# Substitutions in a minibinder against a Pseudomonas abasic site processing protein

The target is an abasic site processing protein from Pseudomonas, possibly a single domain of it. Its binding site consists mostly of loops, with some helix and strand, and mixes hydrophobic side chains with polar and charged groups.

Target sequence: MDGHFVQHEGMAAFIAALNPKGEVPAGYQSQSLRPLNVAPAKCAQVLHGCEDGLHIDAVRWGWAPFGARGKQPDSMQMPVETVSTQTDFRLLWPNGRAVVPSDGWYEWVDDAHAPHTPHLYFMRLRSRQPMFFAALAHVQRGVAPRQGGGFVILTTADDTRTTRLHRRRPLVLAPNHANEWLDPMLSPRRAEEIARHHSLPCADFEWFKVNLALDNTASQLPRSA

The starting design is a 63-residue minibinder that meets this site with two helices.

Starting sequence: MTMIEELEEVTDLFIDFLKMSILRKEKTGESDEEFIEDIKKQLDLFIELVENVFKLHEEEKKQ

Predicted structure:
């Protein structure tokens, strides 16, 4: 993913898609912002499991190693295959699992016939249902989102370009696996199994070229150009 | 953020993990041996994070 996603349908729709009979998460607000373009370092609504149940918090998209915050570039994404090599994420794995609900994400795609004029594509589920990105987050209560905490989206291999393997895409979970992922009682080994083996397959996605500027002035979800 | 503030954040994460590990043992019936091994792994990670905080702040002072 190229550092932009959509969180526009709204948390009510996302929660209903995740668990239609479940309790409303703590921190739910009916008038939350519904951005058409979440960019790096911006806040998004994040679902995470606590002792007292499921919570929603506004969390900054980005993570830097402890000691380096504000001094080195944030990571926005983390390959699921390399999480175990990063100490911060090893500590977050048992208790920092989160889900970022989304309508879809943007991708800049190079054309072999026009390599200096990439086209913007929007990626979504063929079902038109919400996506649930697997993430790792540190949420600090009582601290403004930009001052503390952060999240990184886990990524997996993407081979949607026919025979080419090259791109990373968000690790997208079906609702049942997203609910397991959010369970703070879930074993770290089961969480690893979900992350490595239960991402939605490429066949569940569709994409189309869009003709828009990536900013927050748009008022509608992307449509085919 | 100061080095002390970073150490407090890392410490809070570790304490939260310990609390959740205890709750998990109670709820799942995890064996004592599995629980102790899990705590040892988390303590090693905590020590590594503390060392990283000091290392990164030392590198900053040299710049």
């Amino acid at each position: 993913m190229d550092g932009h996603f959509v969180q526009h349908e709204g948390m009510a729709a996302f929660i209903a898609a995740l668990n239609p009979k479940g309790e409303v998460p703590a921190g739910y607000q009916s008038q939350s912002l519904r951005p058409l373009n979440v960019a790096p370092a911006k806040c998004a609504q994040v679902l995470h499991g606590c002792e007292d149940g499921l919570h929603i918090d506004a969390v900054r998209w980005g993570w830097a190693p402890f000691g380096a915050r504000g001094k080195q570039p944030d990571s926005m994404q983390m390959p699921v295959e390399t999480v175990s090599t990063q100490t911060d994420f090893r500590l977050l794995w048992p208790n920092g699992r989160a889900v970022v609900p989304s309508d879809g994400w943007y991708e800049w795609v190079d054309d072999a016939h026009a390599p200096h004029t990439p086209h913007l594509y929007f990626m979504r589920l063929r079902s038109r249902q919400p996506m649930f990105f697997a993430a790792l987050a540190h949420v600090q209560r009582g601290v403004a989102p930009r001052q503390g905490g952060g999240f990184v989206i886990l990524t997996t291999a993407d081979d949607t370009r026919t025979t080419r393997l090259h791109r990373r895409r968000p690790l997208v979970l079906a609702p049942n696996h997203a609910n397991e992922w959010l369970d703070p009682m879930l074993s770290p080994r089961r969480a690893e199994e979900i992350a490595r083996h239960h991402s939605l397959p490429c066949a569940d996605f569709e994409w189309f070229k869009v003709n828009l500027a990536l900013d927050n002035t748009a008022s509608q979800l992307p449509r085919s150009a | 953020m100061t080095m002390i503030e970073e150490l407090e954040e890392v410490t809070d994460l570790f304490i939260d993990f310990l609390k959740m590990s205890i709750l998990r043992k109670e709820k799942t019936g995890e064996s004592d041996e599995e629980f102790i091994e899990d705590i040892k792994k988390q303590l090693d990670l905590f020590i590594e994070l503390v060392e990283n905080v000091f290392k990164l702040h030392e590198e900053e002072k040299k710049q």

Each variant is built on the incumbent, the best design so far, and compared with it. All structures and binding changes are computational predictions, and none is confirmed by measurement.

## Methionine in place of Leu49

Leu49, on the binder's second helix, lies against target Phe66, Thr87, Asp88 and Leu91. Per the model, methionine here probably does not alter affinity, and the incumbent stays. Methionine reaches the same residues, suggesting that one flexible hydrophobic side chain can stand in for the other.

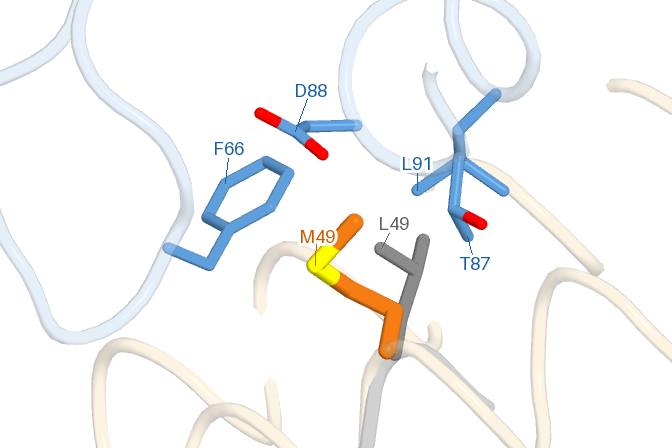
Methionine (orange) in place of Leu49 (gray), with target Phe66, Thr87, Asp88 and Leu91 (blue). Throughout, dashed lines are the polar contacts of just the one model drawn; the text counts only contacts that most of the models share.

## Alanine in place of Leu45

One turn earlier, binder Leu45 rests on target Arg90 and Leu91. The takeaway for alanine is that predicted binding improves greatly, and the substitution is carried forward.

Ala45 touches only target Arg90, while binder Gln42 gains a hydrogen bond to the target's Leu91 backbone and contact with its Pro94. The smaller side chain may let the helix settle more favorably, although binder Arg24 loses its hydrogen bonds.

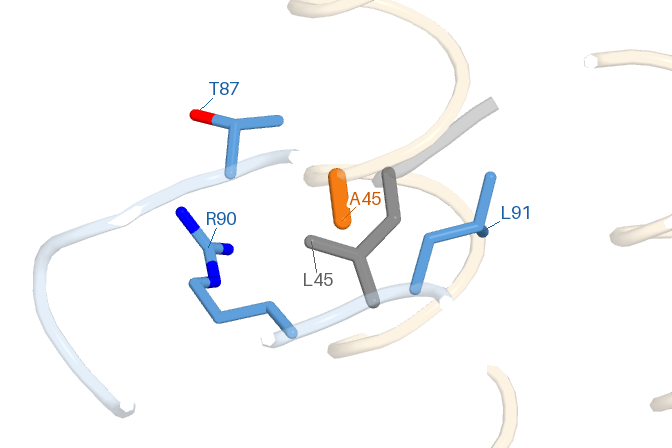
Alanine in place of Leu45, with target Thr87, Arg90 and Leu91.

## Valine in place of Glu6

Glu6, early in the binder's first helix, touches target Phe66 and Gly67 and hydrogen-bonds to the Gly67 backbone. Introduced into the incumbent, valine produces a predicted gain in binding and is kept.

Val6 meets the same residues without the hydrogen bond, and binder Glu9 gains one to target Gln140. These small changes do not clearly explain the gain.

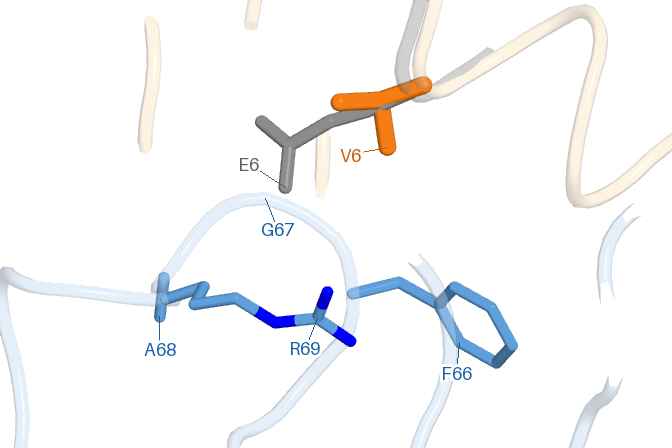
Valine in place of Glu6, with target Phe66, Gly67, Ala68 and Arg69.

## Glutamine in place of Leu13, lysine in place of Glu30, glutamate in place of Phe46

Binder Leu13 sits among target Phe66, Leu91, Leu92 and His138. Glu30, in a binder loop, forms a salt bridge with target Arg189, and binder Phe46 grazes target Leu91. In summary, the combination is a large predicted setback and is discarded.

Gln13 keeps only target Phe66 as a packing partner and bonds to the Leu91 backbone. Lys30 has no stable contact, and Glu46 places a charge against target Leu91. Polar groups on a hydrophobic patch are a plausible cause, but the three effects cannot be separated.

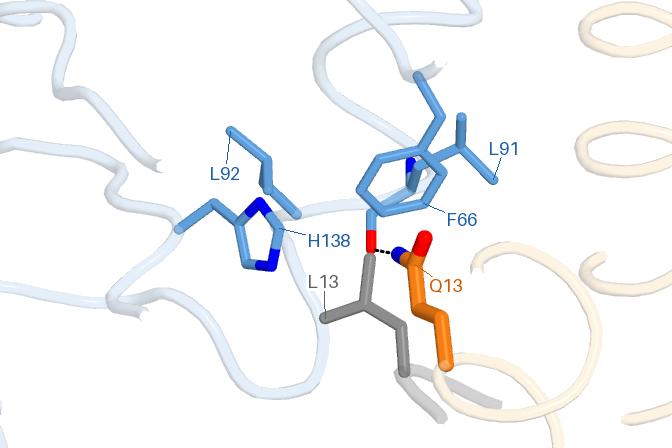
Glutamine in place of Leu13, with target Phe66, Leu91, Leu92 and His138.

## Lysine in place of Asn52

Binder Asn52, on the second helix, only brushes target Thr87. Per the model, lysine probably lowers affinity, so the incumbent stands.

Lys52 forms a salt bridge with target Asp88, but binder Glu9 loses its hydrogen bond to target His138, and binder Met20 leaves target Glu51. In this design, those losses may outweigh the new charge pair.

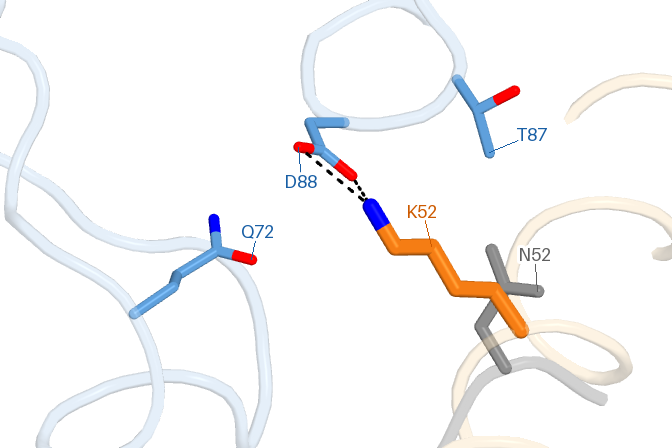
Lysine in place of Asn52, with target Gln72, Thr87 and Asp88.

## Aspartate in place of Val6, alanine in place of Glu9, tyrosine in place of Lys41

Binder Val6 contacts target Phe66 and Gly67. Binder Glu9 touches target Phe66 and hydrogen-bonds to its His138 and Gln140, while binder Lys41 scarcely reaches target Arg90. The takeaway is that modelled binding improves, and all three substitutions enter the incumbent.

Asp6 bonds to the target's Gly67 backbone, and Ala9 retains its contact with Phe66. Tyr41 lies against target Arg90 and Pro94 and bonds to the backbones of Ser84 and Arg90. The binder also shifts, bringing its Phe14 and Phe17 onto target Leu91 and its Asp16 into a hydrogen bond with target His138. The tyrosine and the new seating may both help, but neither is isolated.

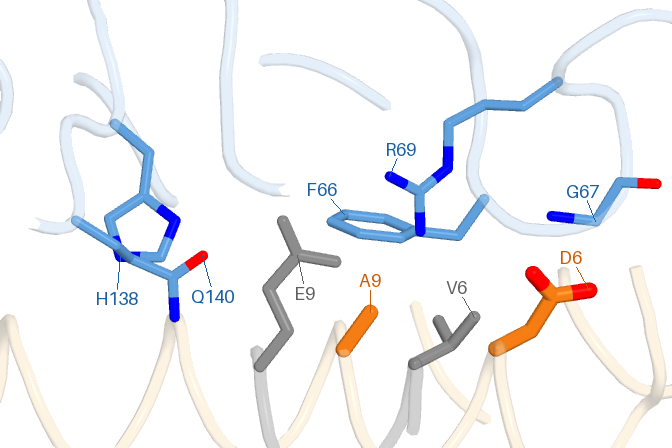
Alanine in place of Glu9 and aspartate in place of Val6, with target Phe66, Gly67, His138 and Gln140.

## Alanine in place of Ser21

Binder Ser21, on the first helix, hydrogen-bonds to target Asn95. Introduced into the incumbent, alanine produces a predicted loss in binding and is dropped.

Ala21 makes no lasting contact, and the backbone of binder Phe17 also loses its bond to Asn95. The serine hydroxyl probably helps hold this target side chain in a small hydrogen-bond network.

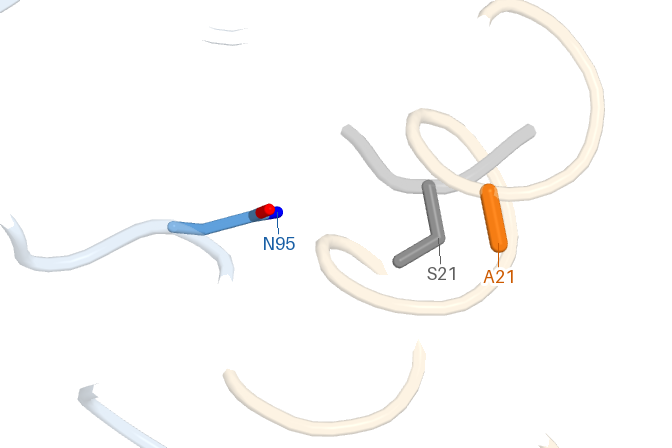
Alanine in place of Ser21, with target Asn95.

## Histidine in place of Leu49

Binder Leu49 now contacts target Phe66, Thr87 and Leu91. In sum, histidine is a neutral change in predicted binding, and leucine remains.

His49 touches target Pro65, Phe66 and Leu91 and bonds to the Phe66 backbone, but binder Phe14 and Phe17 come away from Leu91. The gains and losses may cancel.

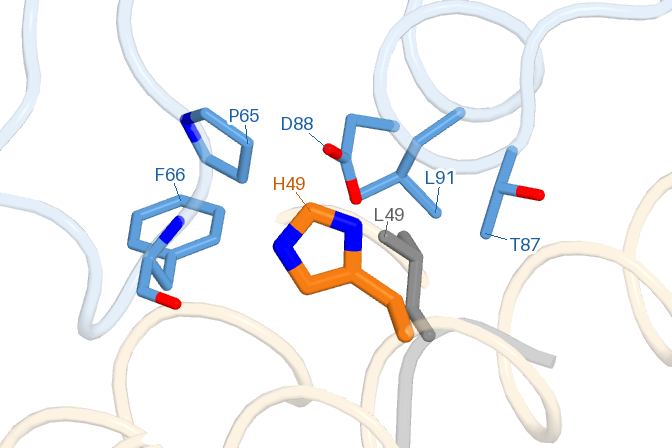
Histidine in place of Leu49, with target Pro65, Phe66, Thr87 and Leu91.

## Asparagine in place of Leu13

Binder Leu13 nestles against target Phe66, Leu91 and His138. Per the model, asparagine probably lowers affinity sharply, and the incumbent is retained.

Asn13 keeps contact with target Phe66 and hydrogen-bonds to His138, but both it and binder Phe14 lose target Leu91. A hydrogen bond appears to be a poor exchange for hydrophobic packing here, consistent with the earlier variant containing Gln13.

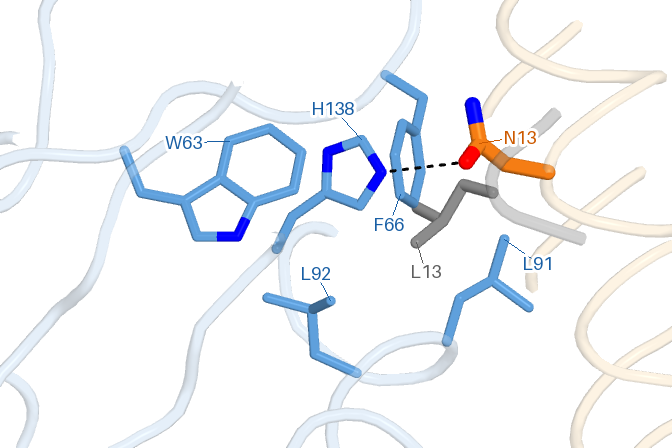
Asparagine in place of Leu13, with target Trp63, Phe66, Leu91 and His138.

## Asparagine in place of Phe17

Binder Phe17 spans target Leu91, Leu92, Asn95, Gly96 and His138, and its backbone bonds to Asn95. The takeaway for asparagine is that computed binding deteriorates, so phenylalanine stays.

Asn17 hydrogen-bonds to target Asn95 and the Leu91 backbone, but the ring's broad packing disappears, and binder Leu13 and Asp16 lose target His138. A small polar side chain probably leaves this space underfilled.

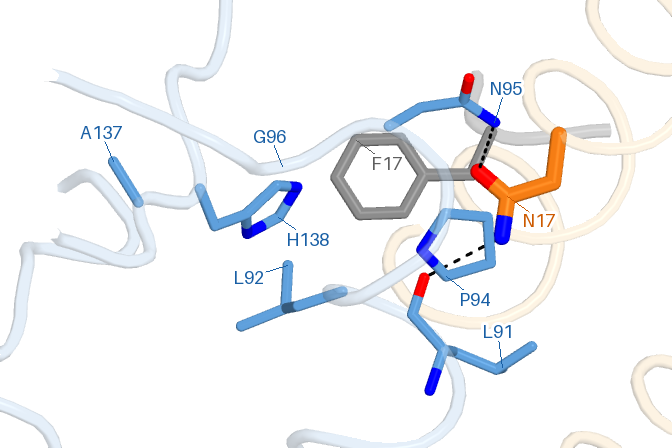
Asparagine in place of Phe17, with target Leu91, Leu92, Asn95, Gly96 and His138.

## Valine in place of Phe17

The same binder ring, lying between target Leu91, Asn95 and His138, is next exchanged for a branched aliphatic group. Introduced into the incumbent, valine produces a predicted loss in binding and is set aside.

Val17 reaches only target Pro94. Together with the asparagine result, this suggests that hydrophobicity alone is insufficient and that the ring's size or shape matters.

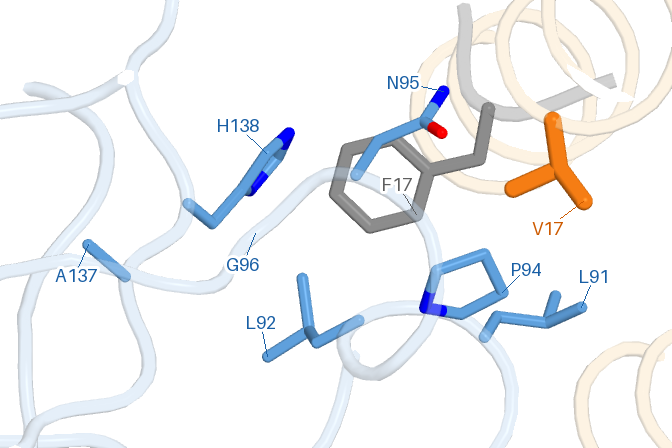
Valine in place of Phe17, with target Leu91, Leu92, Pro94, Asn95 and His138.

## Tryptophan in place of Leu23, leucine in place of Glu48

Binder Leu23 touches target Glu51 and Met185. Binder Glu48 hydrogen-bonds to target Thr87 and forms a salt bridge with Arg90. The pair amounts to a predicted setback and is not adopted.

Trp23 adds contact with target Pro184, which binder Met20 loses. Leu48 touches target Arg90 but cannot make either polar interaction. The added bulk or the lost bonds could be responsible.

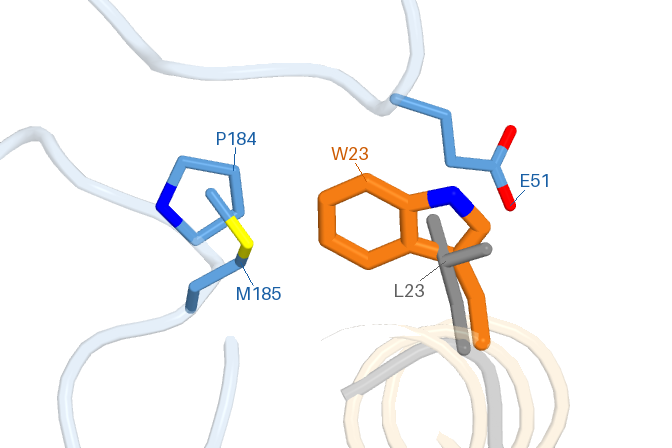
Tryptophan in place of Leu23, with target Glu51, Pro184 and Met185.

## Tryptophan in place of Tyr41, glutamate in place of Asp44, phenylalanine in place of Ala45

All three binder residues meet target Arg90, Asp44 only lightly. Tyr41 also engages target Ser84 and Pro94, and Ala45 touches target Leu91. Per the model, the combination probably lowers affinity greatly, and it is rejected.

The binder cannot be placed reliably on the target, so its new contacts are unknown. Crowding by Phe45 would fit the earlier benefit of shrinking that residue, but the loss of the Tyr41 hydroxyl or the longer Glu44 could also contribute.

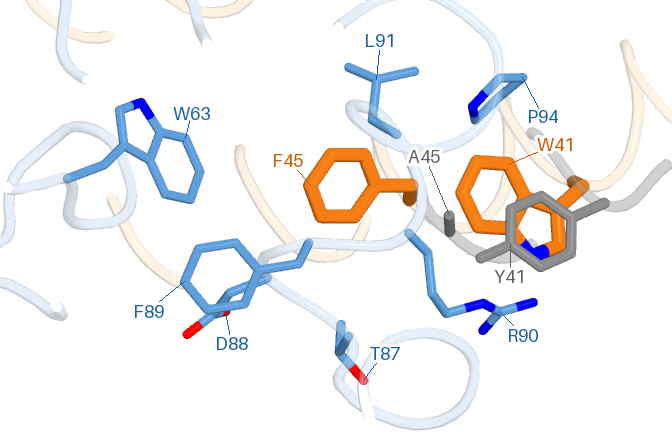
Tryptophan in place of Tyr41 and phenylalanine in place of Ala45, with target Thr87, Arg90, Leu91 and Pro94.

## Lysine in place of Glu48, asparagine in place of Leu56, alanine in place of Glu60

Along the binder's second helix, Glu48 bonds with target Thr87 and Arg90, Leu56 rests on target Gly67 and Ala68, and Glu60 forms a salt bridge with target Lys71. The takeaway is that predicted binding holds steady, leaving the incumbent in place.

Lys48 puts a like charge near target Arg90, Ala60 touches target Lys71 without a salt bridge, and Asn56 bonds to the target's Phe66 backbone. Either the lost charge pairs contribute little, as is common near solvent, or the new bond compensates.

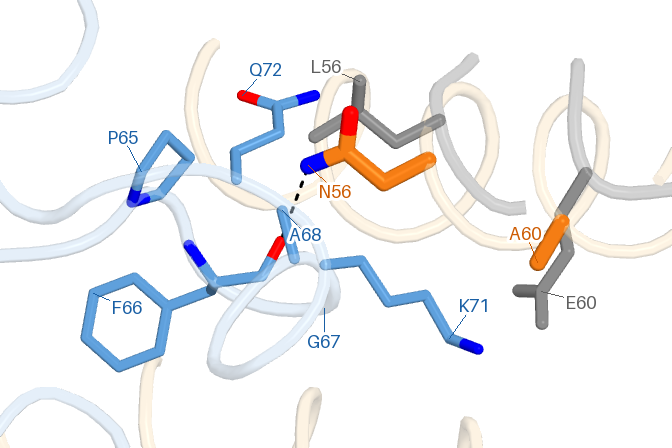
Asparagine in place of Leu56 and alanine in place of Glu60, with target Phe66, Gly67, Ala68 and Lys71.

## Glutamate in place of Asp16, leucine in place of Arg24, asparagine in place of Asp38

Binder Asp16 hydrogen-bonds to target His138, and binder Asp38 skims target Pro94. Binder Arg24, though near the target's positive Arg97, bonds to its Asn95 and Pro184 backbone and lies against its Met185 and Pro188. Overall, the variant is a large computed setback and is discarded.

Glu16 touches target Asn95 instead, Leu24 keeps only target Met185, and Asn38 has no stable partner. Binder Phe17 also loses its packing against target Leu91, Leu92 and Asn95. Removing polar anchors may unseat the first helix, though no single substitution can be blamed.

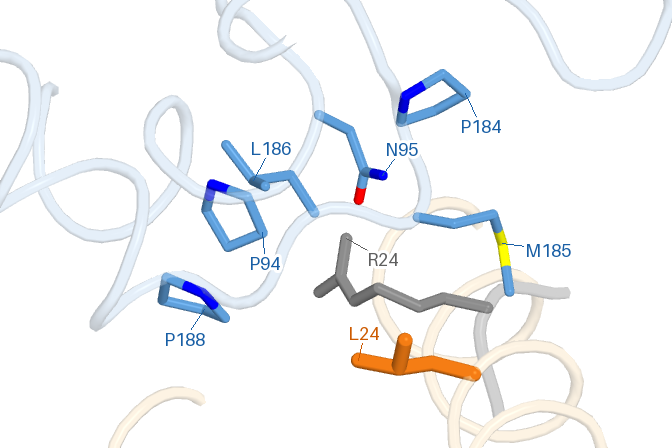
Leucine in place of Arg24, with target Asn95, Pro184, Met185 and Pro188.

## Methionine in place of Gln42

Binder Gln42 lies against target Leu91 and Pro94. Introduced into the incumbent, methionine produces no net change in predicted binding, and glutamine stays. Met42 keeps only Leu91, suggesting that the Pro94 contact from this position is dispensable.

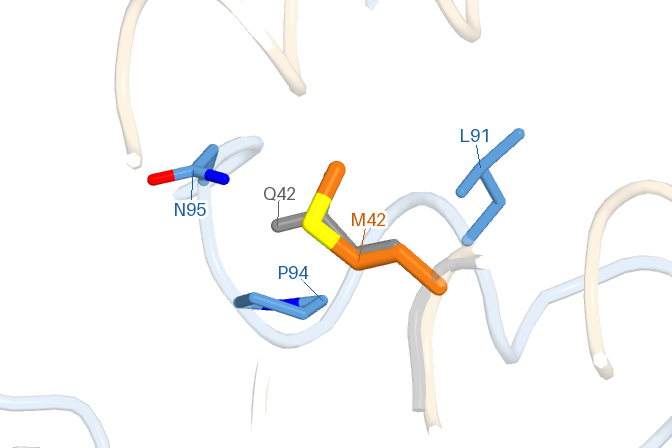
Methionine in place of Gln42, with target Leu91, Pro94 and Asn95.

## Lysine in place of Leu23, lysine in place of Asn52

Binder Leu23 contacts target Glu51 and Met185, while binder Asn52 now touches target Thr87 and hydrogen-bonds to Asp88. Per the model, the two lysines probably boost affinity, and both are kept.

Lys23 forms a salt bridge with target Glu51. Lys52 forms one with target Asp88, bonds to Gln72 and touches Phe66. Matching both acidic residues plausibly helps. Lys52 alone is unfavorable in the earlier design, where it lacks the Gln72 and Phe66 contacts, so the difference could reflect Lys23, the binder's intervening changes, or both.

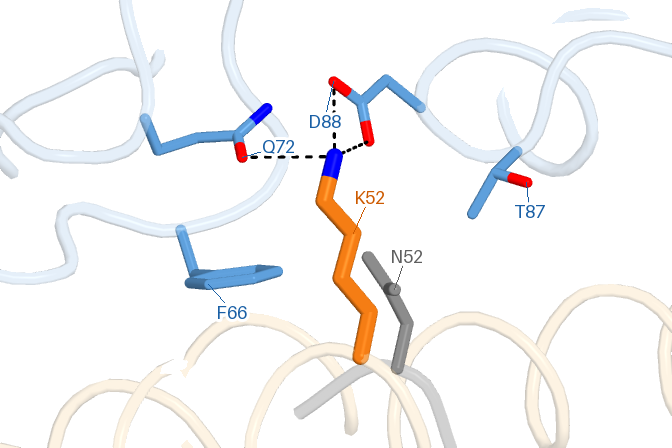
Lysine in place of Asn52, with target Phe66, Gln72, Thr87 and Asp88.

## The final design and what the target favors

The last variant is the best overall: MTMIEDLEAVTDLFIDFLKMSIKRKEKTGESDEEFIEDIKYQLDAFIELVEKVFKLHEEEKKQ

It differs from the start by carrying Asp6, Ala9, Lys23, Tyr41, Ala45 and Lys52. Its predicted binding is far better, and its interface is modelled with confidence.

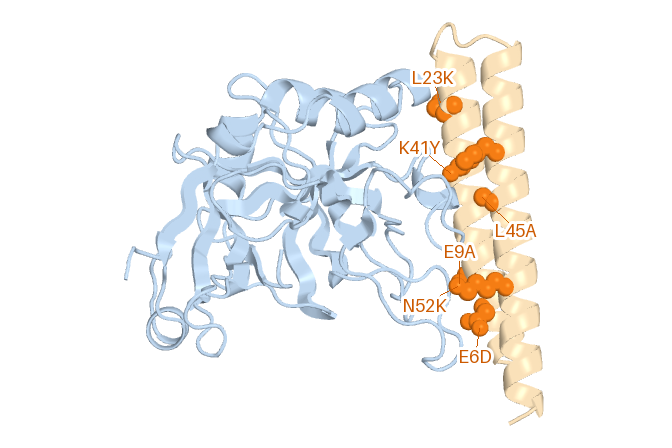
The final complex, with the target in pale blue, the binder in pale orange and side chains that differ from the start as orange spheres.

The predictions favor a hydrophobic center on the binder's first helix, with leucine at 13 and a large ring at 17 against target Leu91 and His138. Beside it, they favor a hydroxyl at 21 for target Asn95 and, on evidence from a combined variant only, keeping Asp16 and Arg24. On the second helix, the clearest preference is for a small residue at 45, facing target Arg90 and Leu91.

Binder Tyr41, which bonds to the target backbone, is favored together with Asp6 and Ala9. Lysines at 23 and 52 are favored as a pair, opposite target Glu51 and Asp88. Binder positions 42 and 49 tolerate the alternatives tried, as do 48, 56 and 60 when changed together.

The predictions disfavor polar residues at 13, smaller ones at 17 and bulk at 45. Around target Leu91, they favor preserving hydrophobic packing over trading it for new hydrogen bonds.